# Reading a Two-Helix Interface on the DjlA N-Terminal Domain

## The chemical problem

How does a small helical protein hold a surface that is greasy in the middle and charged all around? The target is the N-terminal domain of the co-chaperone DjlA from Pseudomonadota. Its site offers nonpolar and aromatic side chains (I26, A30, I35, I40, L43, W55, L59, W62, F67), ringed by acids (D34, D36, D37, D56, D66) and bases (R44, R50, K63, K64). A binder must cover the first group without leaving the others poorly matched.

Target sequence: MGLFNRLTGGGETTLDSKSAILLACITMIAADGDIDDDEIAILRRIDGSRQTPAWDNALKAWKKHDFDECIALVAKFVDRSHVNPLMANLIDIAMADGHLAGREKQLLEAYMEALSPDQSRVEVYVEVIGEKNSISTI

The binder is a 76-residue minibinder, and two of its helices face the target.

Starting binder sequence: NEIEEVEEEIKEFKEKYKRKKKKLEDKINAAKKSGDDGEETVDYLKDMMELQEEMIEYFLKQLKKELEELKKKKKQ

Computed backbone of the complex, before any changes:
Amino acid sequence: MGLFNRLTGGGETTLDSKSAILLACITMIAADGDIDDDEIAILRRIDGSRQTPAWDNALKAWKKHDFDECIALVAKFVDRSHVNPLMANLIDIAMADGHLAGREKQLLEAYMEALSPDQSRVEVYVEVIGEKNSISTI
Amino acid sequence: NEIEEVEEEIKEFKEKYKRKKKKLEDKINAAKKSGDDGEETVDYLKDMMELQEEMIEYFLKQLKKELEELKKKKKQ
């Protein structure tokens, strides 16, 4: 009882769907500890020209919470209509360097469990993104 | 083997981060020489650099904790 209140109490964390999406992307990038051109490009595309406070709100949430708390926030606040496109972006981030690190793989599996995306769509995303990213090794 | 794997992971993580930090610093310096597009890019890259610094601190703490837990197991 008190532990859950502590996770959500004090300085309440609420997110709109775009902030939740950016937070999820931040956690996936954080799993590797590496920010390069591919990750920056994905984040900028989602955030746009920084016309809203979504990036700042996502950063604030990241600073206040550990990985598990961030996953719960994402699952709580992302619109259901955004779950499939979110999964595609998380997969693109996780597979960008050609390898699925232990932490990135674990985190992707945690988002699969928390978001309950359409499994057949996720399988398509993995296949297509894997083909797209394979050119960088030619 | 588990202890050695985590120790090597810590070393690889630190080296990888140093290289990526340098790349971000170079991108920021290059963006500062650009016009209006450069200003937005610099602000974004500074946020990313701050994020990267927080990430390294967080991950080092977690890897150290994992290593300490594995060492406790070996003592038994």

In this starting design, helix 1 points K20 at the target's D34 and K27 at D37. Helix 2 does most of the covering: Y44 lies near I40, L43 and R44, L51 and M55 reach the nonpolar center, and Y58 touches F67. D47 pairs with R50, while E50 and E54 pair with K63.

All structures here are modelled, and every gain or loss in binding is a computed prediction, not an experimental observation. Each candidate is compared with the running best, which changes only when a candidate improves on it.

## Helix 2 between R44 and F67

What happens if two helix 2 tyrosines of the starting design change together, as Y44F/Y58H?

The pair is predicted to be tolerated, with no real change, so the running best stays as it is. F44 keeps its contacts with the target's L43, R44 and R50 but loses Y44's hydrogen bonds to the backbone of L43 and R44. H58 trades F67 for W62. Gains and losses may simply offset each other.

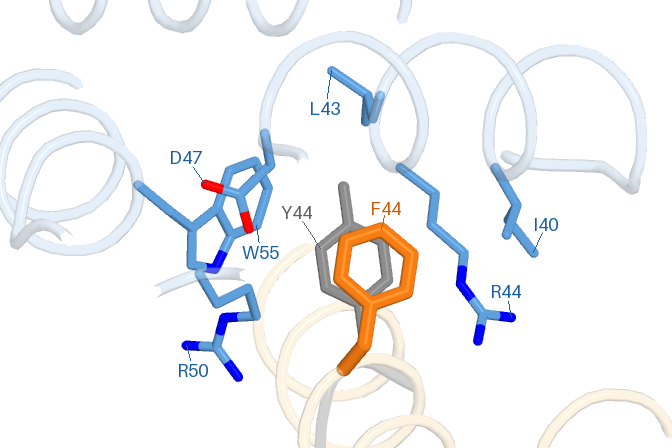
Close-up of Y44F near target residues L43, R44 and R50, with the old side chain gray, the new one orange and the target's residues blue. Throughout, dashed lines are the polar contacts of just the one model drawn; a bond that most other predictions lack is treated as absent in the text.

Does position 58 need a ring at all? Consider Y58L, joined by Y17K on helix 1.

The calculation neither favors nor disfavors this candidate, and neither mutation is kept. L58 loses the contact with F67, while position 17 has no steady target contact before or after. Elsewhere, the binder's Y44 gains contacts with the target's D47 and W55, which may compensate.

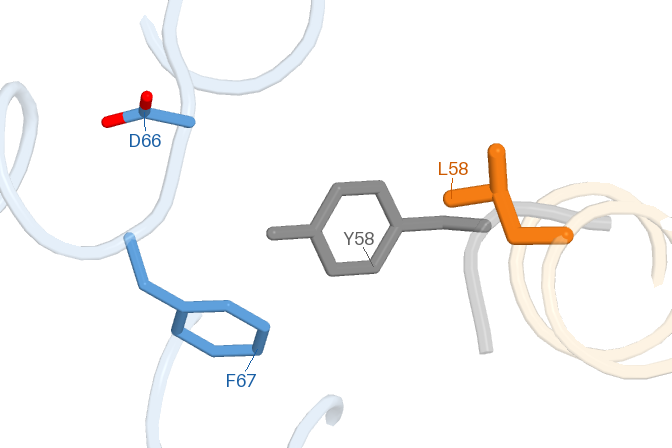
Close-up of Y58L, with target residues D66 and F67.

Now a three-part candidate: K27R on helix 1 with Y44F/M55T on helix 2. Does it help?

It is predicted to be advantageous, and all three mutations enter the running best. R27 keeps the positive charge and the salt bridge with the target's D37. F44 still covers L43 and R44 and now meets W55. T55, smaller and more polar than methionine, gives up I29 and I35 but keeps A30. The gain belongs to the trio; the contacts do not show which member earns it.

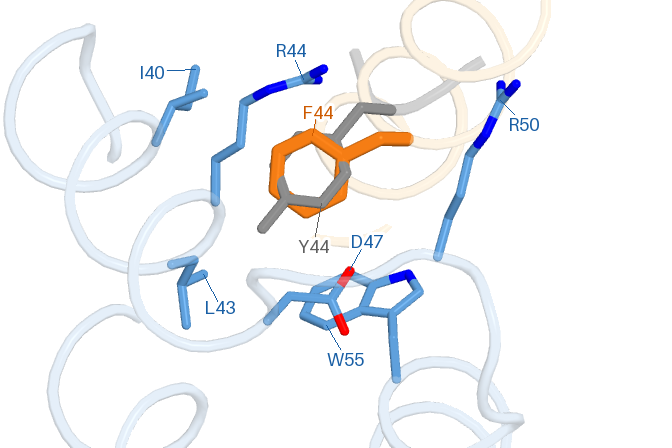
Close-up of Y44F, with target residues I40, L43, R44 and W55.

## Helix 1 and the acidic loop

The target's loop at D34 to D36 is acidic. Can histidine replace lysine there, as K20H, while T41E is made at the start of helix 2?

The pair is tolerated by the calculation, and the running best does not change. K20 had salt bridges with D34 and D36; H20 keeps only a hydrogen bond to D34. E41 replaces a hydrogen bond to R44 with a salt bridge, a sensible match of opposite charges that may offset the loss on helix 1.

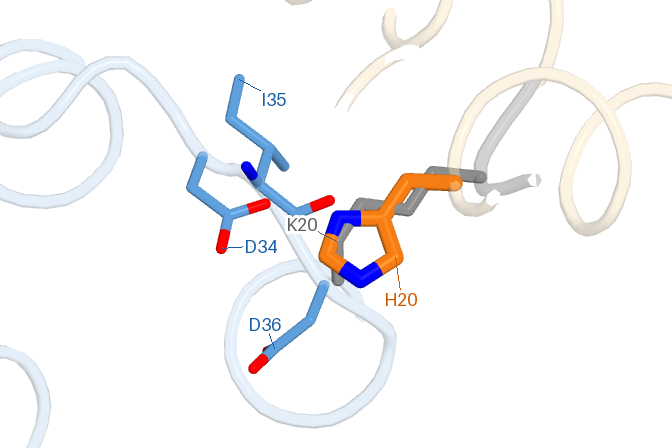
Close-up of K20H, with target residues D34, I35 and D36.

How much do F13 on helix 1 and E50 on helix 2 matter? Try F13I/E50D.

Little change in affinity is expected, and the running best stands. I13 loses F13's contact with the target's G33. D50 has the same charge as glutamate but a shorter side chain, and it no longer reaches K63. Neither contact seems essential in this version of the design.

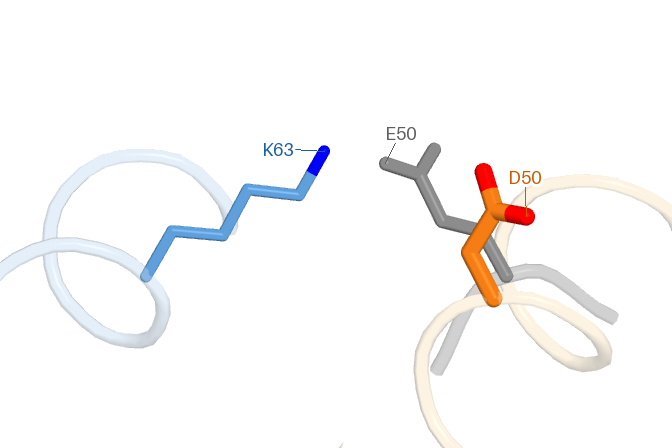
Close-up of E50D, with target residue K63.

Would larger aromatic side chains on helix 1 do more? The candidate is F13W/R27W.

Again the prediction is roughly neutral, and the running best is retained. W13 stays against G33. W27 gives up the salt bridge with D37 and lies against D37 and I40 instead. Nonpolar contact may make up for the lost charge pairing here, though other contacts shift too.

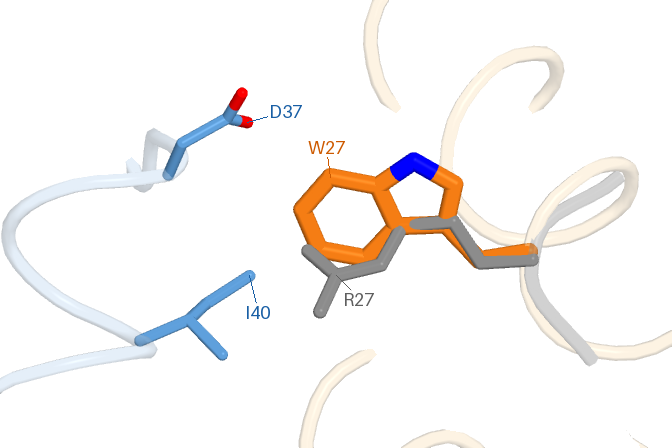
Close-up of R27W, with target residues D37 and I40.

## Helix 2 beside W62 and K63

Farther along helix 2, E54 and Y58 face the target's W62, K63 and F67. What does E54A/Y58H do?

This candidate is strongly favored by the calculation, and both mutations are carried forward. H58 forms hydrogen bonds to the backbone of W62 and H65 and touches W62, D66 and F67, where Y58 met only F67. A54 loses a hydrogen bond to W62 but stays against K63. Histidine's mix of ring and polar atoms plausibly suits this patch. Still, the binder also shifts, and Y58H brought no gain when paired with Y44F, so the benefit cannot be assigned to H58 alone.

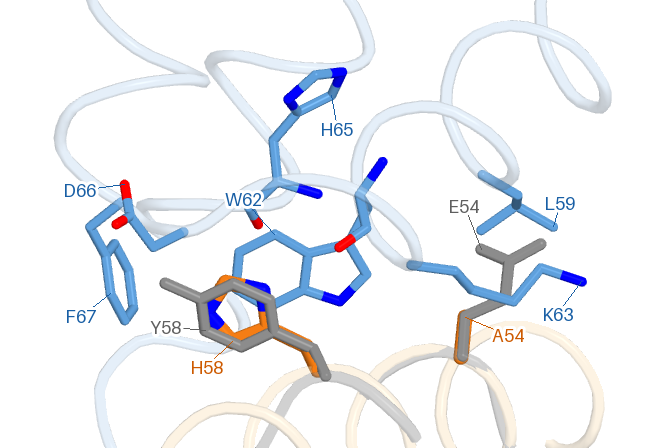
Close-up of E54A/Y58H near target residues W62, K63, H65 and F67, with the old binder laid onto the new pose.

If H58 becomes a plain ring, H58F, and D47 loses its charge, D47S, what follows?

Together they are predicted to be severely damaging, and the running best remains in place. F58 keeps F67 but loses the hydrogen bonds and the contacts with W62 and D66. S47 still meets W55, yet both of D47's salt bridges, with R44 and R50, are gone. Lost polar and charged pairing is a reasonable explanation, but the binder shifts and the two effects are not separated.

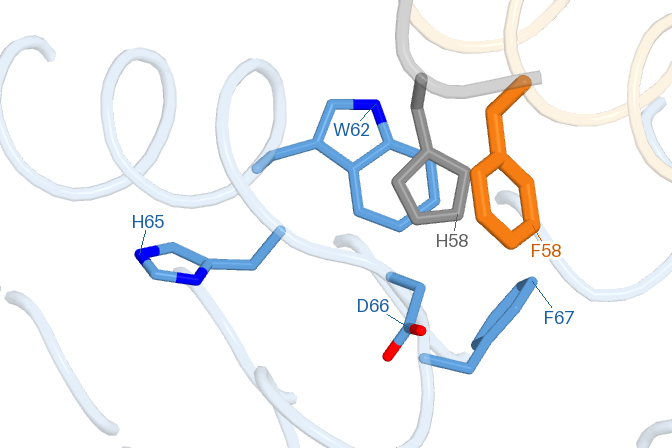
Close-up of H58F, with target residues W62, H65, D66 and F67.

Could a larger nonpolar residue beside F58 help? This candidate is D43E/A54L/H58F.

It is expected to reduce affinity greatly, and nothing is carried forward. The model cannot place this binder reliably on the target, so its contacts offer no explanation and no single mutation can be blamed.

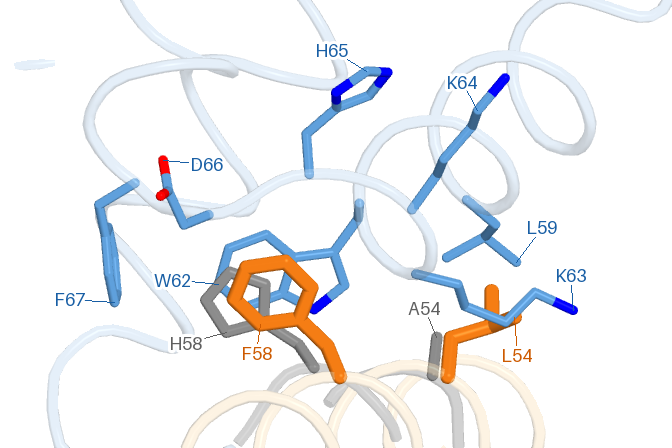
Close-up of A54L/H58F near target residues W62, K63 and F67, with the variant laid onto the earlier design's pose.

## The center of helix 2 and its helix 1 neighbors

E50 sits close to the target's D56, an apparent clash of like charges. Does E50L relieve it, alongside K16N on helix 1?

No: the pair is strongly disfavored, and the running best is unchanged. L50 loses the hydrogen bond to W55 and keeps only a slight contact with L59. N16 also lacks lysine's positive charge near D34. The lost polar contact may outweigh any relief from repulsion, although F44 loses contacts with D37 and A41 as well.

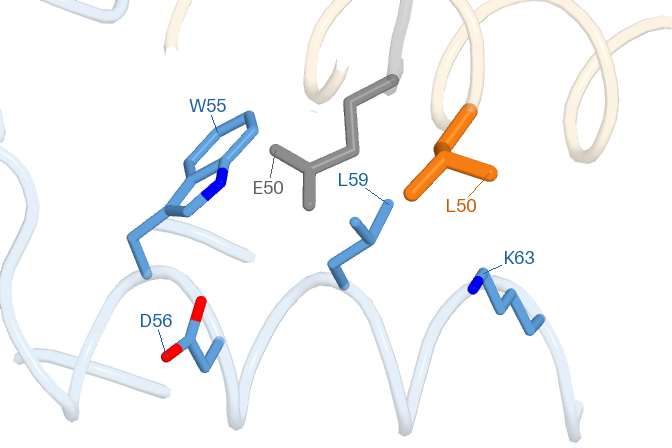
Close-up of E50L, with target residues W55, D56 and L59.

R27W was tolerated earlier alongside F13W. Is it still, in the newer running best and with K65Q near the end of helix 2?

This time the candidate is predicted to be highly damaging, and it is set aside. W27 touches D37 but cannot form R27's salt bridge. Q65 loses a marginal contact with D66. The missing charge may matter more in this context, but K65Q and losses around F44 and M48 blur the cause.

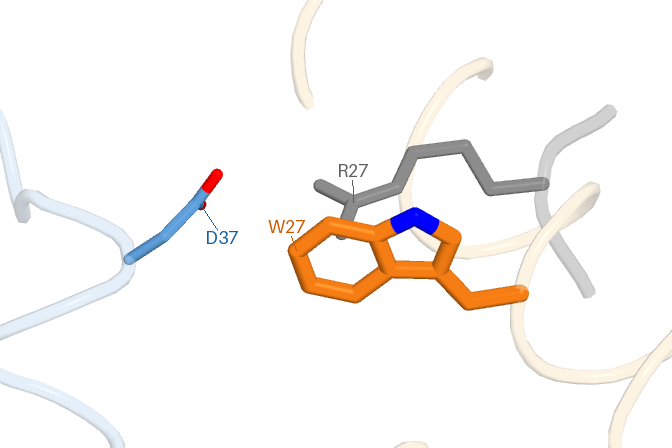
Close-up of R27W, with target residue D37.

What if R27 becomes polar but uncharged, R27Q, while L51 on helix 2 is trimmed to valine, L51V?

A large loss of affinity is expected, so the running best holds. Q27 barely reaches D37. L51 had covered I26, I35, I40 and W55; V51 meets L59 instead, and its own backbone hydrogen-bonds to W62. Less nonpolar coverage and a missing salt bridge both fit the result, but the binder has shifted and their shares are unknown.

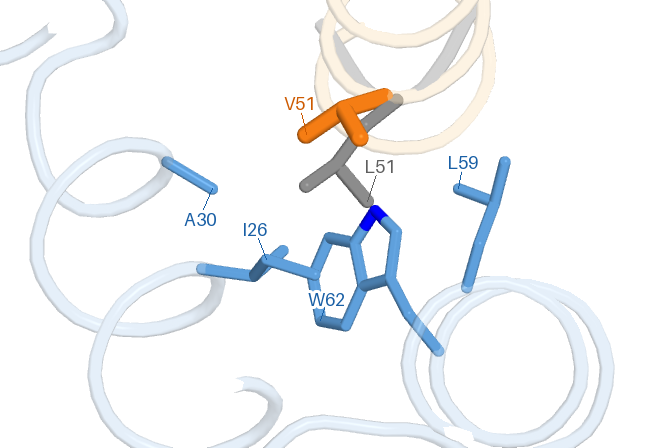
Close-up of L51V near target residues I26, L59 and W62, with the old binder laid onto the new pose.

Is the exact shape of these nonpolar side chains important? F44L/L51I/Q52M changes three on helix 2.

The calculation disfavors the trio heavily, and the running best survives. I51 keeps every earlier target contact and adds L43 and L59, so lost coverage there is not the explanation. L44, without an aromatic ring, loses D37 and A41, and M52 loses I35. Those losses may contribute, but the three mutations are not tested apart.

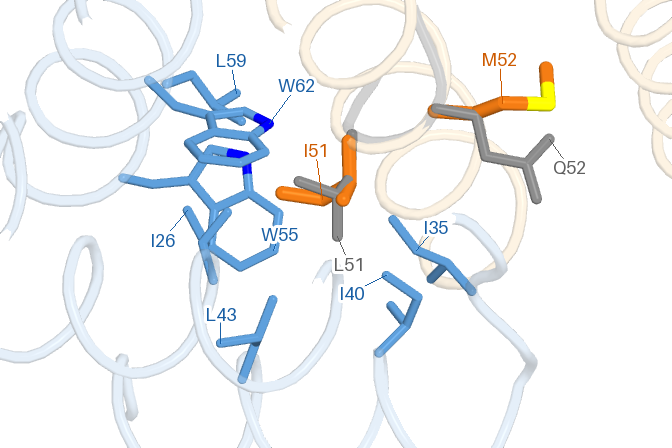
Close-up of L51I/Q52M, with target residues I26, I35, I40 and W55.

## Charge along helix 2

M48 lies against the target's D36 and I40. What does a positive charge do there, as M48K, with the conservative K65R farther along?

The pair is predicted to be advantageous, and both mutations join the running best. K48 keeps I40 and gains a salt bridge with D37. R65, like K65, only grazes D66. An opposite charge facing an acid is the likeliest source of the gain, though K65R is not ruled out.

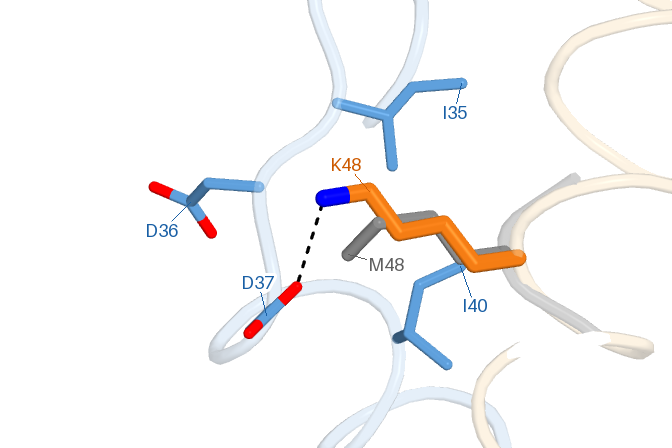
Close-up of M48K, with target residues D36, D37 and I40.

Can more nonpolar bulk improve the center? The candidate is E50W/T55L.

It is predicted to be very damaging, and neither mutation is kept. W50 gains contacts with R50, D56 and L59 but loses the hydrogen bond to W55. L55 touches A30, I35 and W62 but gives up T55's hydrogen bond to W62. Meanwhile L51 loses W55 and L59. Added bulk may be displacing better-matched contacts.

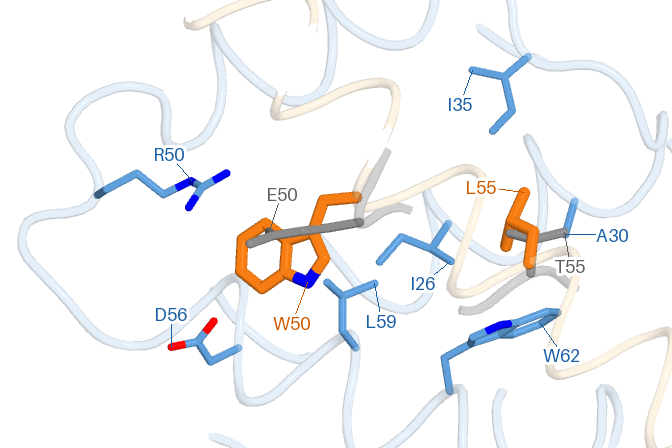
Close-up of E50W/T55L, with target residues I35, D56, L59 and W62.

What about K61M, at the edge of the site, with K73E near the end of the chain?

The calculation sees no meaningful difference, so the running best stays put. M61 gains contacts with K64, H65 and D66, while position 73 has no steady target contact either way. D47 loses its contact with W55, which may cancel part of the gain.

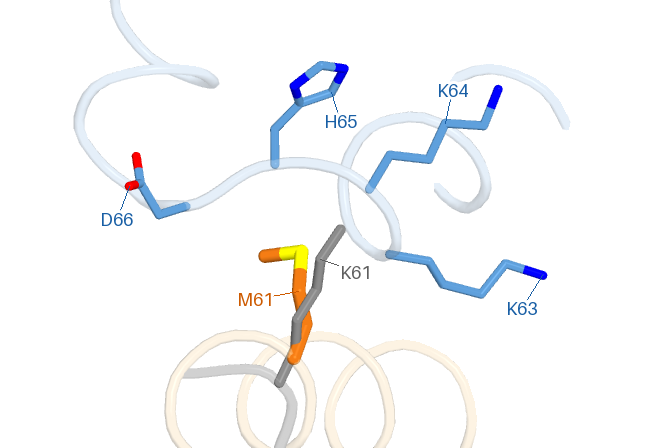
Close-up of K61M, with target residues K64, H65 and D66.

Finally, does keeping the charge at position 47 but lengthening the side chain work? D47E comes with F59W.

The pair is predicted to be damaging, a plain loss rather than a large one, and the running best is not replaced. E47 keeps the salt bridge with R44 but loses R50 and W55. W59 still touches F67, as F59 did. The lost contacts at position 47 are the clearer suspect, though the mutations came together.

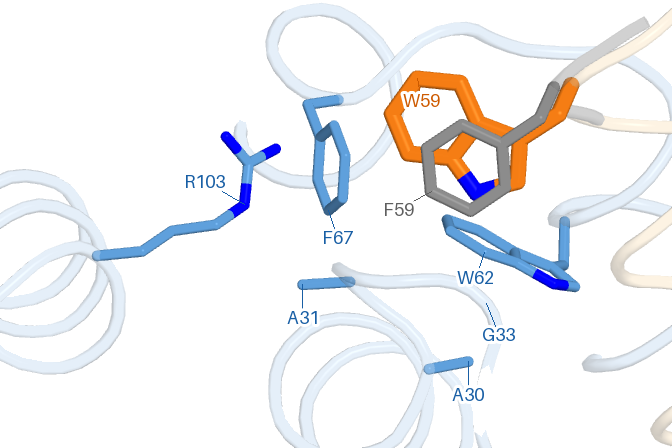
Close-up of F59W, with target residues W62, F67 and R103.

## The whole interface

The overall best is the running best set by M48K/K65R. Relative to the starting design, it carries K27R, Y44F, M48K, E54A, M55T, Y58H and K65R, and its predicted improvement is large.

Final binder sequence: NEIEEVEEEIKEFKEKYKRKKKKLEDRINAAKKSGDDGEETVDFLKDKMELQEATIEHFLKQLKRELEELKKKKKQ

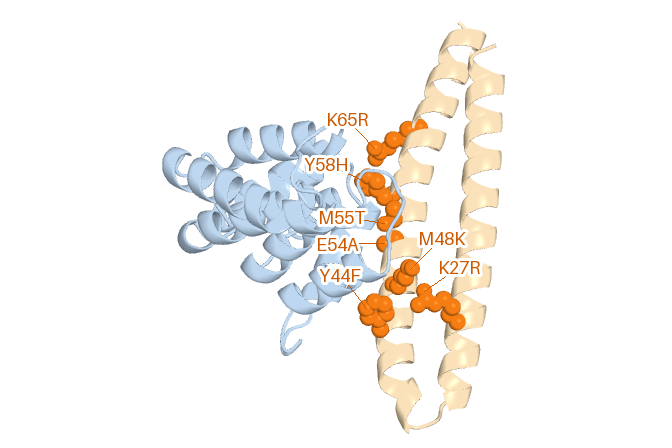
The whole final complex, with the target pale blue, the binder pale orange and the side chains that differ from the start shown as orange spheres.

## What this target wants from a binder

The predictions favor a helix 2 with a nonpolar center and selective polar contacts. L51 covers I26, I35, I40, W55 and L59; trimming it coincides with a large loss, but so does an isoleucine that keeps those contacts, so coverage alone does not settle the matter. Position 44 appears to suit an aromatic ring, with phenylalanine present in the best design, though leucine was tested only in company.

Around that center, charge should match. Positive side chains at binder positions 16, 20, 27 and 48 face D34 and D37, and a negative D47 pairs with R44 and R50. These preferences have limits: K20H and one R27W candidate were tolerated. At position 58, histidine can meet both the backbone and the rings near W62 and F67, but its value seems to depend on its surroundings.

What to avoid is replacing a polar contact with bulk just because the neighborhood is greasy. E50 and T55 both hydrogen-bond to the target's tryptophans in the final model, and the candidates that made them nonpolar fared much worse, always with another mutation present. E50D was tolerated in an earlier background, so even there the lesson is a leaning, not a rule.